We begin with a minibinder of 68 residues, and with its target, the EIIA 2 component of a sugar phosphotransferase system from Collinsella. Everything here is computed, the structures as well as the outcomes: when I say a change affects binding, I am reporting a model's prediction, not a measurement.

Target sequence: MSDLLLDPRCVFVSTATSQRDVFVDISSKLEMMGYVKPGFLDALIVREKEYPTGIDMSPIGPGVPSFAVPHTNPEYVNVTRVVPIRFVERIEWHDMVNPEAKFNISFAFMILNHLGDCQANILSRIMDTAKKLGGDGLNELFNQTSEEAIYDTLAPYFM

Starting design: MLEKIRELAKEVIKLAKKSTSLVSVVILFFLEYFLDHLGDDDDDSDDDDDKVYKFLEKLKKALEKNRQ

Modelled complex:
Amino acid sequence: MSDLLLDPRCVFVSTATSQRDVFVDISSKLEMMGYVKPGFLDALIVREKEYPTGIDMSPIGPGVPSFAVPHTNPEYVNVTRVVPIRFVERIEWHDMVNPEAKFNISFAFMILNHLGDCQANILSRIMDTAKKLGGDGLNELFNQTSEEAIYDTLAPYFM
Amino acid sequence: MLEKIRELAKEVIKLAKKSTSLVSVVILFFLEYFLDHLGDDDDDSDDDDDKVYKFLEKLKKALEKNRQ
Repeated sequence: MSDLLLDPRCVFVSTATSQRDVFVDISSKLEMMGYVKPGFLDALIVREKEYPTGIDMSPIGPGVPSFAVPHTNPEYVNVTRVVPIRFVERIEWHDMVNPEAKFNISFAFMILNHLGDCQANILSRIMDTAKKLGGDGLNELFNQTSEEAIYDTLAPYFM
Repeated sequence: MLEKIRELAKEVIKLAKKSTSLVSVVILFFLEYFLDHLGDDDDDSDDDDDKVYKFLEKLKKALEKNRQ
């Protein structure tokens, strides 16, 4: 069960150029796989607008890349997974801690949480992984060009 | 200044631990990072202490807004 948190079939590189279009792209793929239910896309868009999920890493140091952790209510989700997504184009996201702040990102860890009670634990694991990779490791990860390379980099931290 | 930073950090930790929200996870991550680097002696200037203190105040305000 825990061995499926990071699934090689749920790692994506998206050529979409806006937050909405990334959500459309990834949601359609997850729905085809049976991982999310109808209504997931709309719920994801609404939730991101109301409660942004950007994480501003600039306090850690110059050049440390920011990222996001989009997610929505468990009622739209059939599995528990971390879904890494690289954006080929940088996309504007709003900060979770200060929603008026915004920055450009090229990576997200979408969280699918079927039961709803482990969101904080999953995010803590993502943040621990970011700490272990460091700024240089995050920049390398966020510039990987294939889903397989992204998976291979992350897999040791989620086993 | 260092004593003020430590007292503010304790206050922010207390506020963050009252919540299991994702905001509190992110804030506790930054607090842990700061505390791990507090003993580094490179760039030990008054400017750096000021930046740390202002950052901690920003985190406190964000947590206080989320309680309302």

The binder has three helices, and in the model helix 2 does most of the touching. Its Leu22, Val23, Val25 and Val26 lie along a greasy strip of the target that includes Met96, Ala120 and Leu123. Further along, Phe29, Phe30 and Tyr33 meet the target's Met57, Pro59 and Ile60, and Asp36 pairs with the target's Lys131. Helix 3 adds Phe55 against Pro59 and Ala62 against Val97. This is our first lead, and each variant is compared with the lead of its moment.

**Variant 1: p.Leu22Phe**

Leu22 sits on helix 2, against the target's His71, Met96, Gln119, Ala120 and Leu123. As a variant of the current lead, p.Leu22Phe is predicted to be an equally effective binder, so the lead stays. Phe22 gives up Ala120 but reaches Val69 and Ile111. Probably one greasy side chain is simply replacing another here.

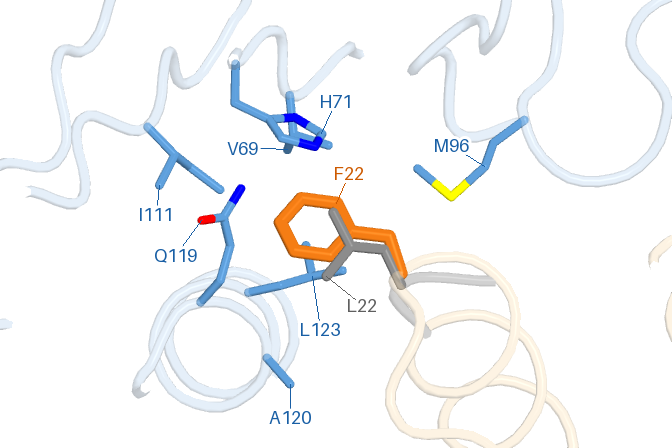
p.Leu22Phe, with the old side chain in gray, the new one in orange and the target's Val69, His71, Met96, Ile111, Gln119, Ala120 and Leu123 in blue. In every panel, a dashed line is a polar contact in that particular model; a bond that most other predictions lack is treated as absent in the text.

**Variant 2: p.Phe29Met**

Phe29, in the middle of helix 2, touches the target's Met57, Ile60, Met127 and Lys131. If we introduce p.Phe29Met, what the prediction shows is much looser binding, and the lead stays. The model no longer settles on a trustworthy placement, so there are no new contacts to read. Methionine is greasy too, which suggests that the flat aromatic ring matters.

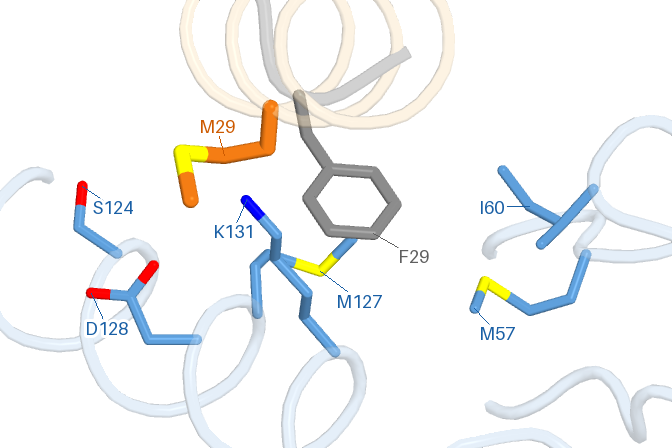
p.Phe29Met, with the target's Met57, Ile60, Ser124, Met127, Asp128 and Lys131.

**Variant 3: p.Glu32Asp**

Glu32, on helix 2, comes only marginally near the target's Lys131. There is reason to expect that p.Glu32Asp makes predicted binding neither stronger nor weaker, and we keep the lead. The shorter acid does form a salt bridge with Lys131. Perhaps that gain is offset by the cost of pulling both charges away from water.

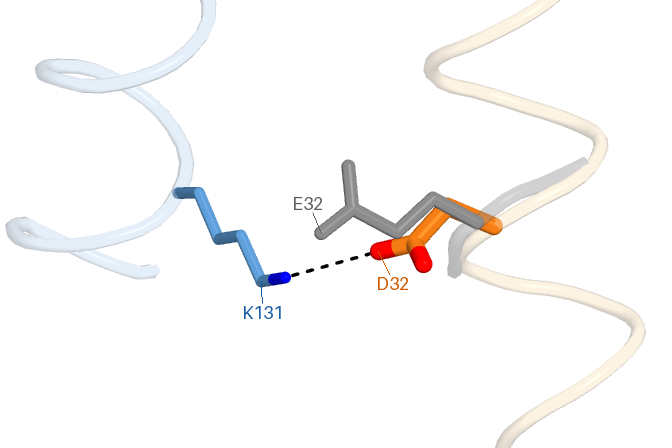
p.Glu32Asp, with the target's Lys131.

**Variant 4: p.Ala62Ile**

Ala62 is on helix 3, resting against the target's Val97. The p.Ala62Ile variant is thought, on the model's evidence, to leave this binder just as able to bind the target; the lead is unchanged. Ile62 still meets Val97, and the binder's Val26 now meets it as well. The added bulk seems to be tolerated without being needed.

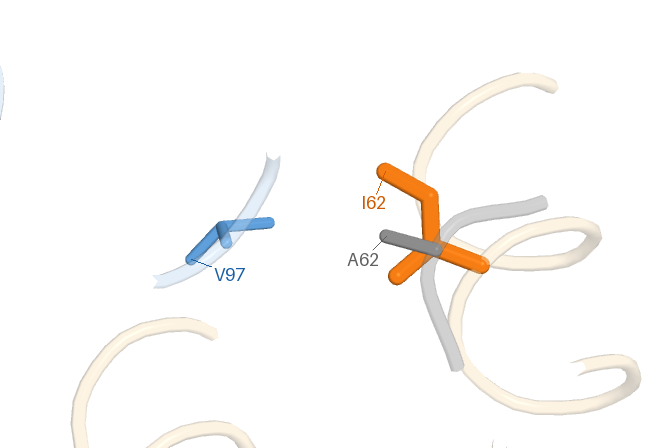
p.Ala62Ile, with the target's Val97.

**Variant 5: p.Val23Leu**

Val23, on helix 2, touches the target's Met96. As a variant of the current lead, p.Val23Leu is predicted to be a stronger binder, and it becomes the new lead. Leu23 touches Met96 and Val97, and Leu59 on helix 3 now reaches Val97 too. In exchange, Leu22 lets go of Met96 and Phe29 of Lys131. The likely reason is that a longer greasy side chain covers more of this greasy patch.

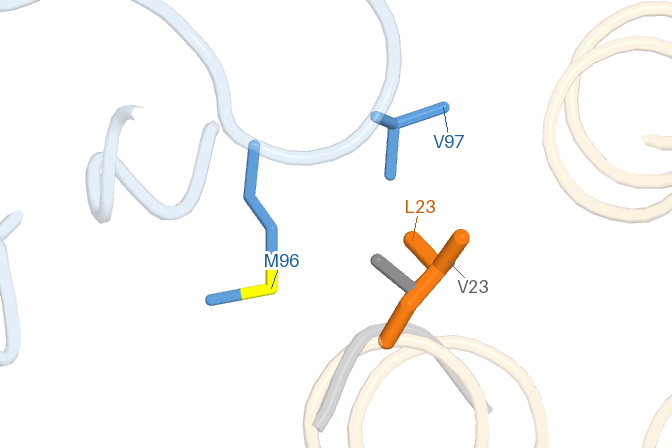
p.Val23Leu, with the target's Met96 and Val97.

**Variant 6: p.Tyr33His**

Tyr33, on helix 2, lies against the target's Ile60 and hydrogen-bonds to its backbone. If we introduce p.Tyr33His, what we expect from the model is tighter binding, and the substitution is carried forward. His33 keeps both contacts, while the neighbouring Glu32 gains a salt bridge with the target's Lys131. That new charge pair may help, though the contacts at position 33 itself don't account for the gain.

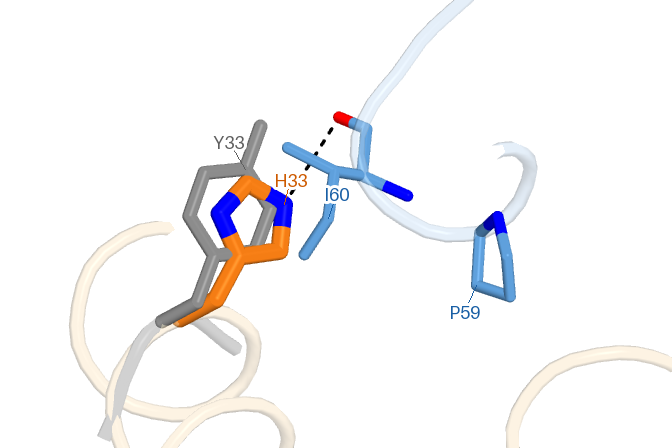
p.Tyr33His, with the target's Pro59 and Ile60.

**Variant 7: p.Phe34His**

Phe34, next along helix 2, rests against the target's Pro59. There is reason to expect that p.Phe34His makes predicted binding weaker, so we stay with the lead. His34 still touches Pro59, but the binder's Asp36 loses its salt bridge with Lys131. Histidine is more polar than phenylalanine, which may suit this spot less well; the contacts alone don't settle it.

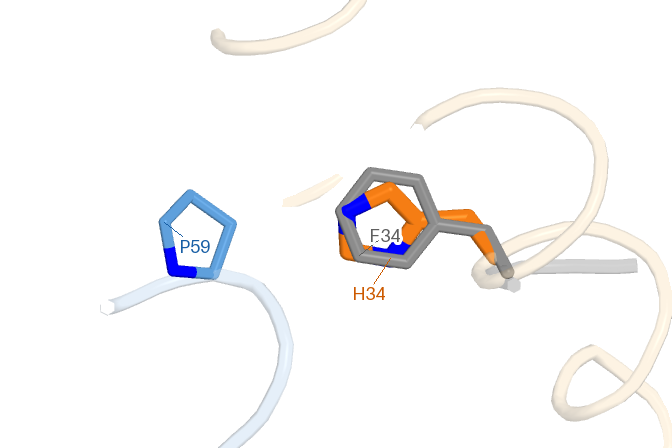
p.Phe34His, with the target's Pro59.

**Variant 8: p.Asp41Asn**

Asp41 is in the acidic loop between helices 2 and 3, with no steady contact to the target. The p.Asp41Asn variant is thought to leave this binder just as able to bind the target, as far as the model can tell, and the lead stands. Asn41 makes no steady contact either. Removing one negative charge this far from the interface probably changes little.

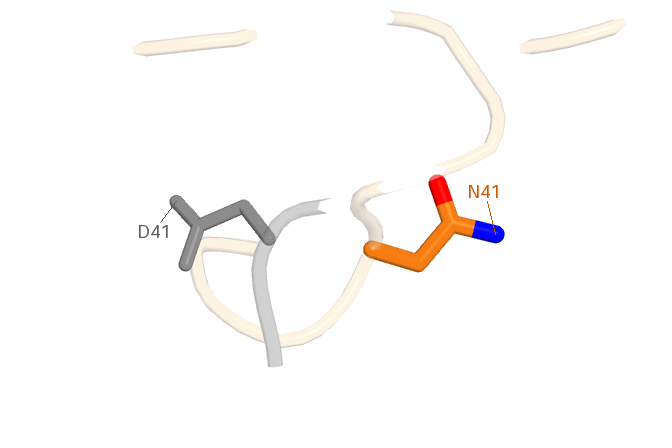
p.Asp41Asn, with no target residue close enough to be drawn.

**Variant 9: p.Phe29Val**

Back to Phe29, which in the current lead touches the target's Met57, Ile60 and Met127. As a variant of that lead, p.Phe29Val is predicted to be a much weaker binder, and it is set aside. Once again the model finds no placement it can stand behind. Valine is greasy but much smaller and has no ring, so it probably leaves this part of the surface poorly filled.

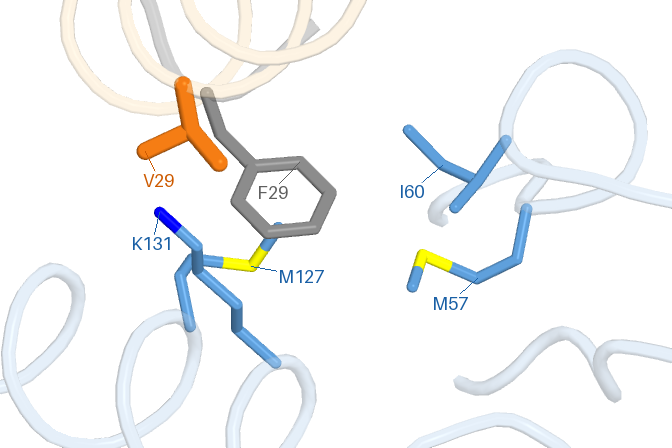
p.Phe29Val, with the target's Met57, Ile60, Met127 and Lys131.

**Variant 10: p.Leu23Phe**

Leu23, which came in with an earlier substitution, touches the target's Met96 and Val97. If we introduce p.Leu23Phe, what we see in the prediction is far looser binding, and Leu23 stays. Yet Phe23 touches the same two residues, and the binder's Phe30 even picks up Ile55. The contact list doesn't explain the loss; a bulky ring may be too large here.

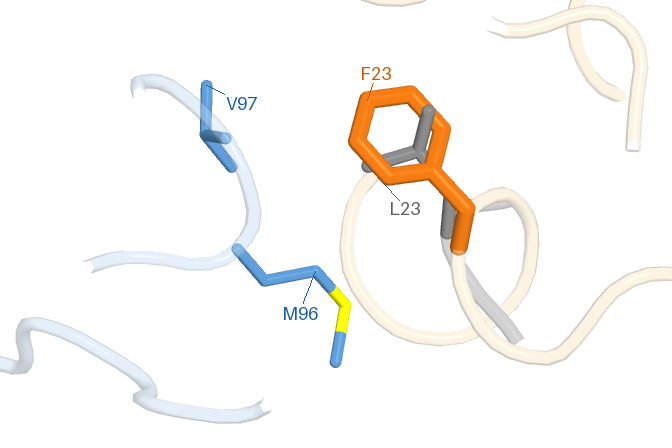
p.Leu23Phe, with the target's Met96 and Val97.

**Variant 11: p.Leu22Glu + p.Phe30Lys**

Two substitutions on helix 2 come together. Leu22 touches the target's His71, Gln119, Ala120 and Leu123; Phe30 touches Pro59 and Ile60. There is reason to expect that the pair makes predicted binding much weaker, so neither is kept. Glu22 hydrogen-bonds to His71 and Gln119, and Lys30 to the backbone of Asp56, but Phe34 loses Pro59 and Asp36 loses Lys131. Putting charge on a greasy surface is a plausible cause, though we can't say which substitution does the harm.

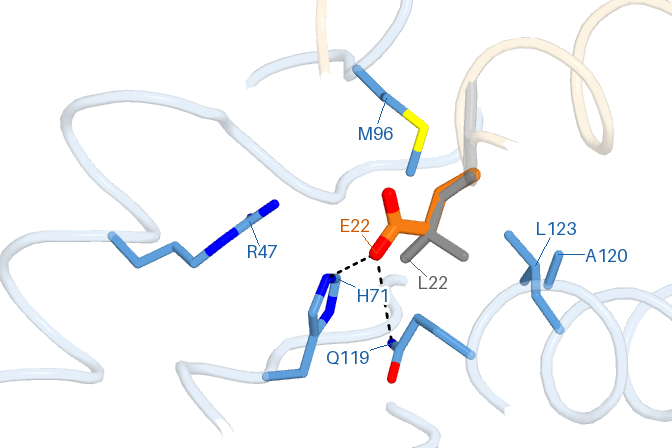
p.Leu22Glu, from the paired variant, with the target's Arg47, His71, Met96, Gln119, Ala120 and Leu123.

**Variant 12: p.Phe29Met**

This substitution returns, now on a lead that carries Leu23 and His33. Phe29 touches the target's Met57, Ile60 and Met127. The p.Phe29Met variant is thought to leave this binder far less able to bind the target, by the model's reckoning, and the lead stays. The placement is again unreliable. The changed background doesn't rescue methionine, which fits a need for the ring.

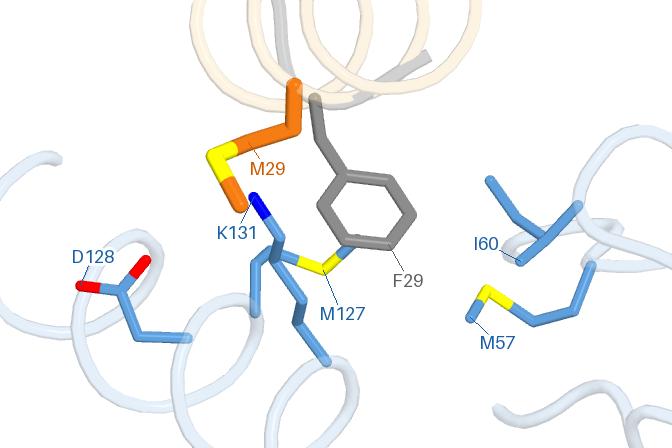
p.Phe29Met on the later lead, with the target's Met57, Ile60, Met127, Asp128 and Lys131.

**Variant 13: p.Phe34Leu**

Phe34 still rests against the target's Pro59. As a variant of the current lead, p.Phe34Leu is predicted to be a stronger binder, and it becomes the new lead. Leu34 has no steady contact with the target, and Asp36 loses its salt bridge with Lys131. So the gain comes despite fewer contacts, and the interface doesn't tell us why.

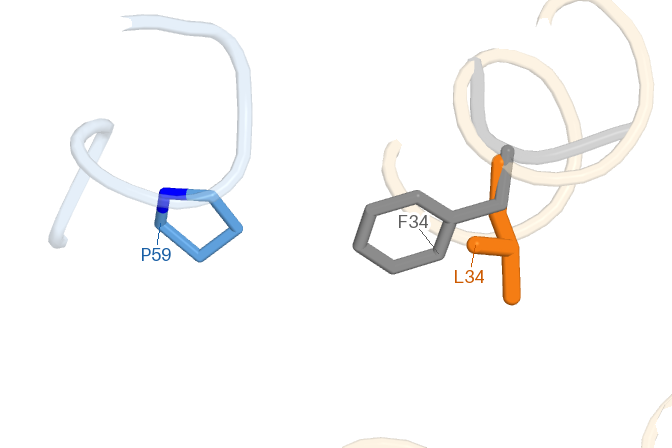
p.Phe34Leu, with the target's Pro59.

**Variant 14: p.Lys10Glu**

Lys10 is on helix 1, away from the target. If we introduce p.Lys10Glu, what the model leads us to expect is steady binding, and the lead is unchanged. Glu10 has no steady contact either. Even a full reversal of charge seems to matter little at this distance.

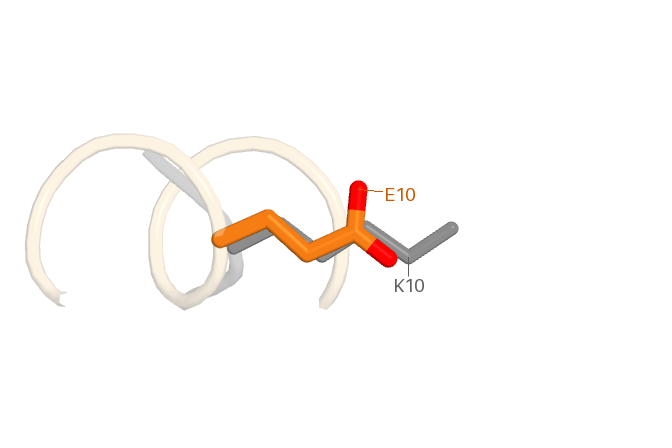
p.Lys10Glu, with no target residue close enough to be drawn.

**Variant 15: p.Asp49Leu + p.Leu56Val**

Both residues are on helix 3, and neither has a steady contact with the target. There is reason to expect that the pair makes predicted binding stronger, and both are carried forward. Leu49 and Val56 make no steady contact, and Glu32 loses its salt bridge with Lys131. The contacts offer no explanation, and we can't divide the credit between the two.

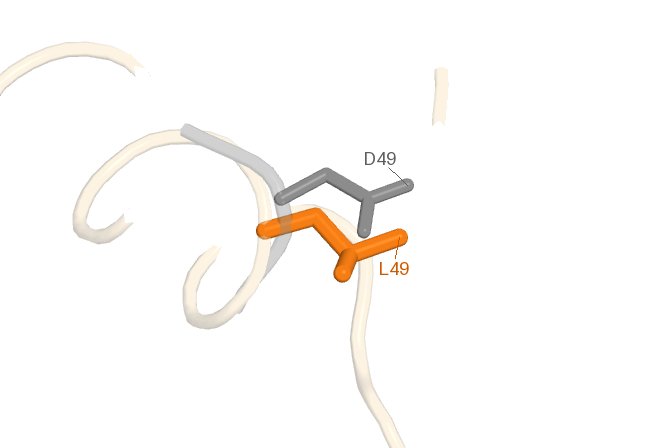
p.Asp49Leu, from the paired variant, with no target residue close enough to be drawn.

**Variant 16: p.Ala9Ile + p.Leu34His**

Ala9, on helix 1, and Leu34, on helix 2, both lack steady contacts with the target. The paired variant is thought to leave this binder just as able to bind the target, in the model's view, so the lead stays. Ile9 still touches nothing, while His34 meets Pro59 and hydrogen-bonds to its backbone. Those added contacts bring no visible net benefit, though Ile9 could be masking an effect.

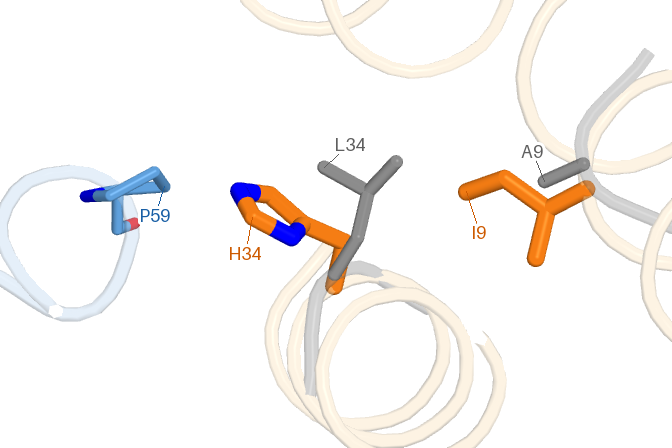
p.Ala9Ile + p.Leu34His, with the target's Pro59.

**Variant 17: p.Glu57Lys**

Glu57 is on helix 3, without a steady contact to the target. As a variant of the current lead, p.Glu57Lys is predicted to be an equally effective binder, and the lead stands. Lys57 makes no steady contact, so the swapped charge probably sits too far out to matter.

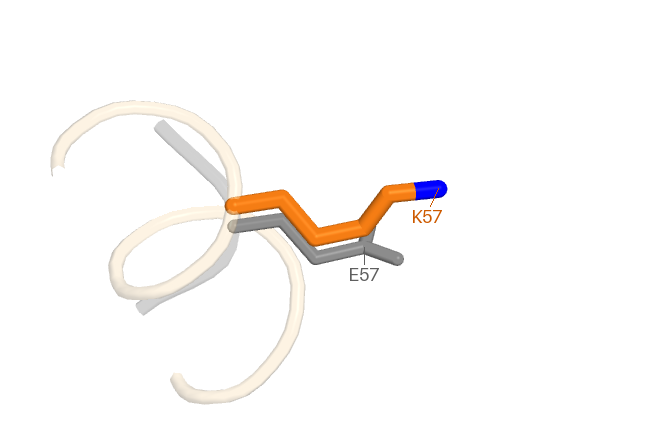
p.Glu57Lys, with no target residue close enough to be drawn.

**What this target wants**

The best design is therefore the lead from p.Asp49Leu + p.Leu56Val, which also carries Leu23, His33 and Leu34. It is predicted to bind far better than the starting design.

Final design: MLEKIRELAKEVIKLAKKSTSLLSVVILFFLEHLLDHLGDDDDDSDDDLDKVYKFVEKLKKALEKNRQ

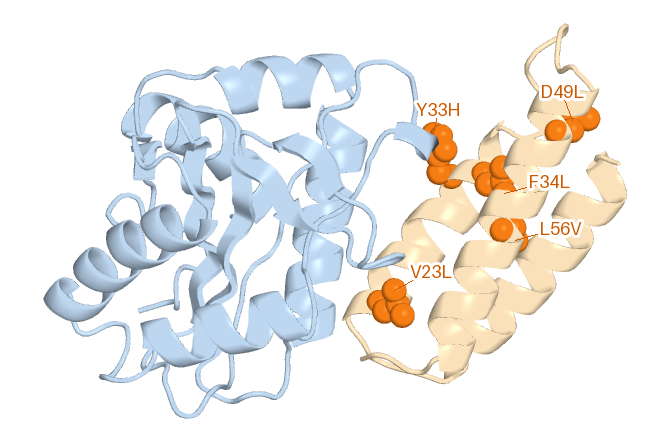
The whole final complex, with the target in pale blue, the binder in pale orange and the side chains that differ from the start as orange spheres.

The predictions favor a mostly greasy helix 2 laid along the target. Position 29 is the strictest: keep phenylalanine against Met57, Ile60 and Met127, since methionine and valine both fail badly. Position 23, facing Met96 and Val97, favors leucine over valine, and phenylalanine is to be avoided.

Position 22 accepts leucine or phenylalanine. Avoid putting glutamate there together with lysine at 30, although the blame can't be assigned. At 33, histidine is favored over tyrosine, and both hydrogen-bond to the backbone of Ile60. At 34, leucine is favored over phenylalanine even without touching Pro59; histidine does worse than phenylalanine there, yet holds level with leucine when Ile9 comes along.

On helix 3, position 62 takes alanine or isoleucine against Val97. Salt bridges to Lys131 look optional, since two of the improved leads lose one. And the gain from positions 49 and 56 is a reminder that residues away from the interface can matter, for reasons the contacts don't show.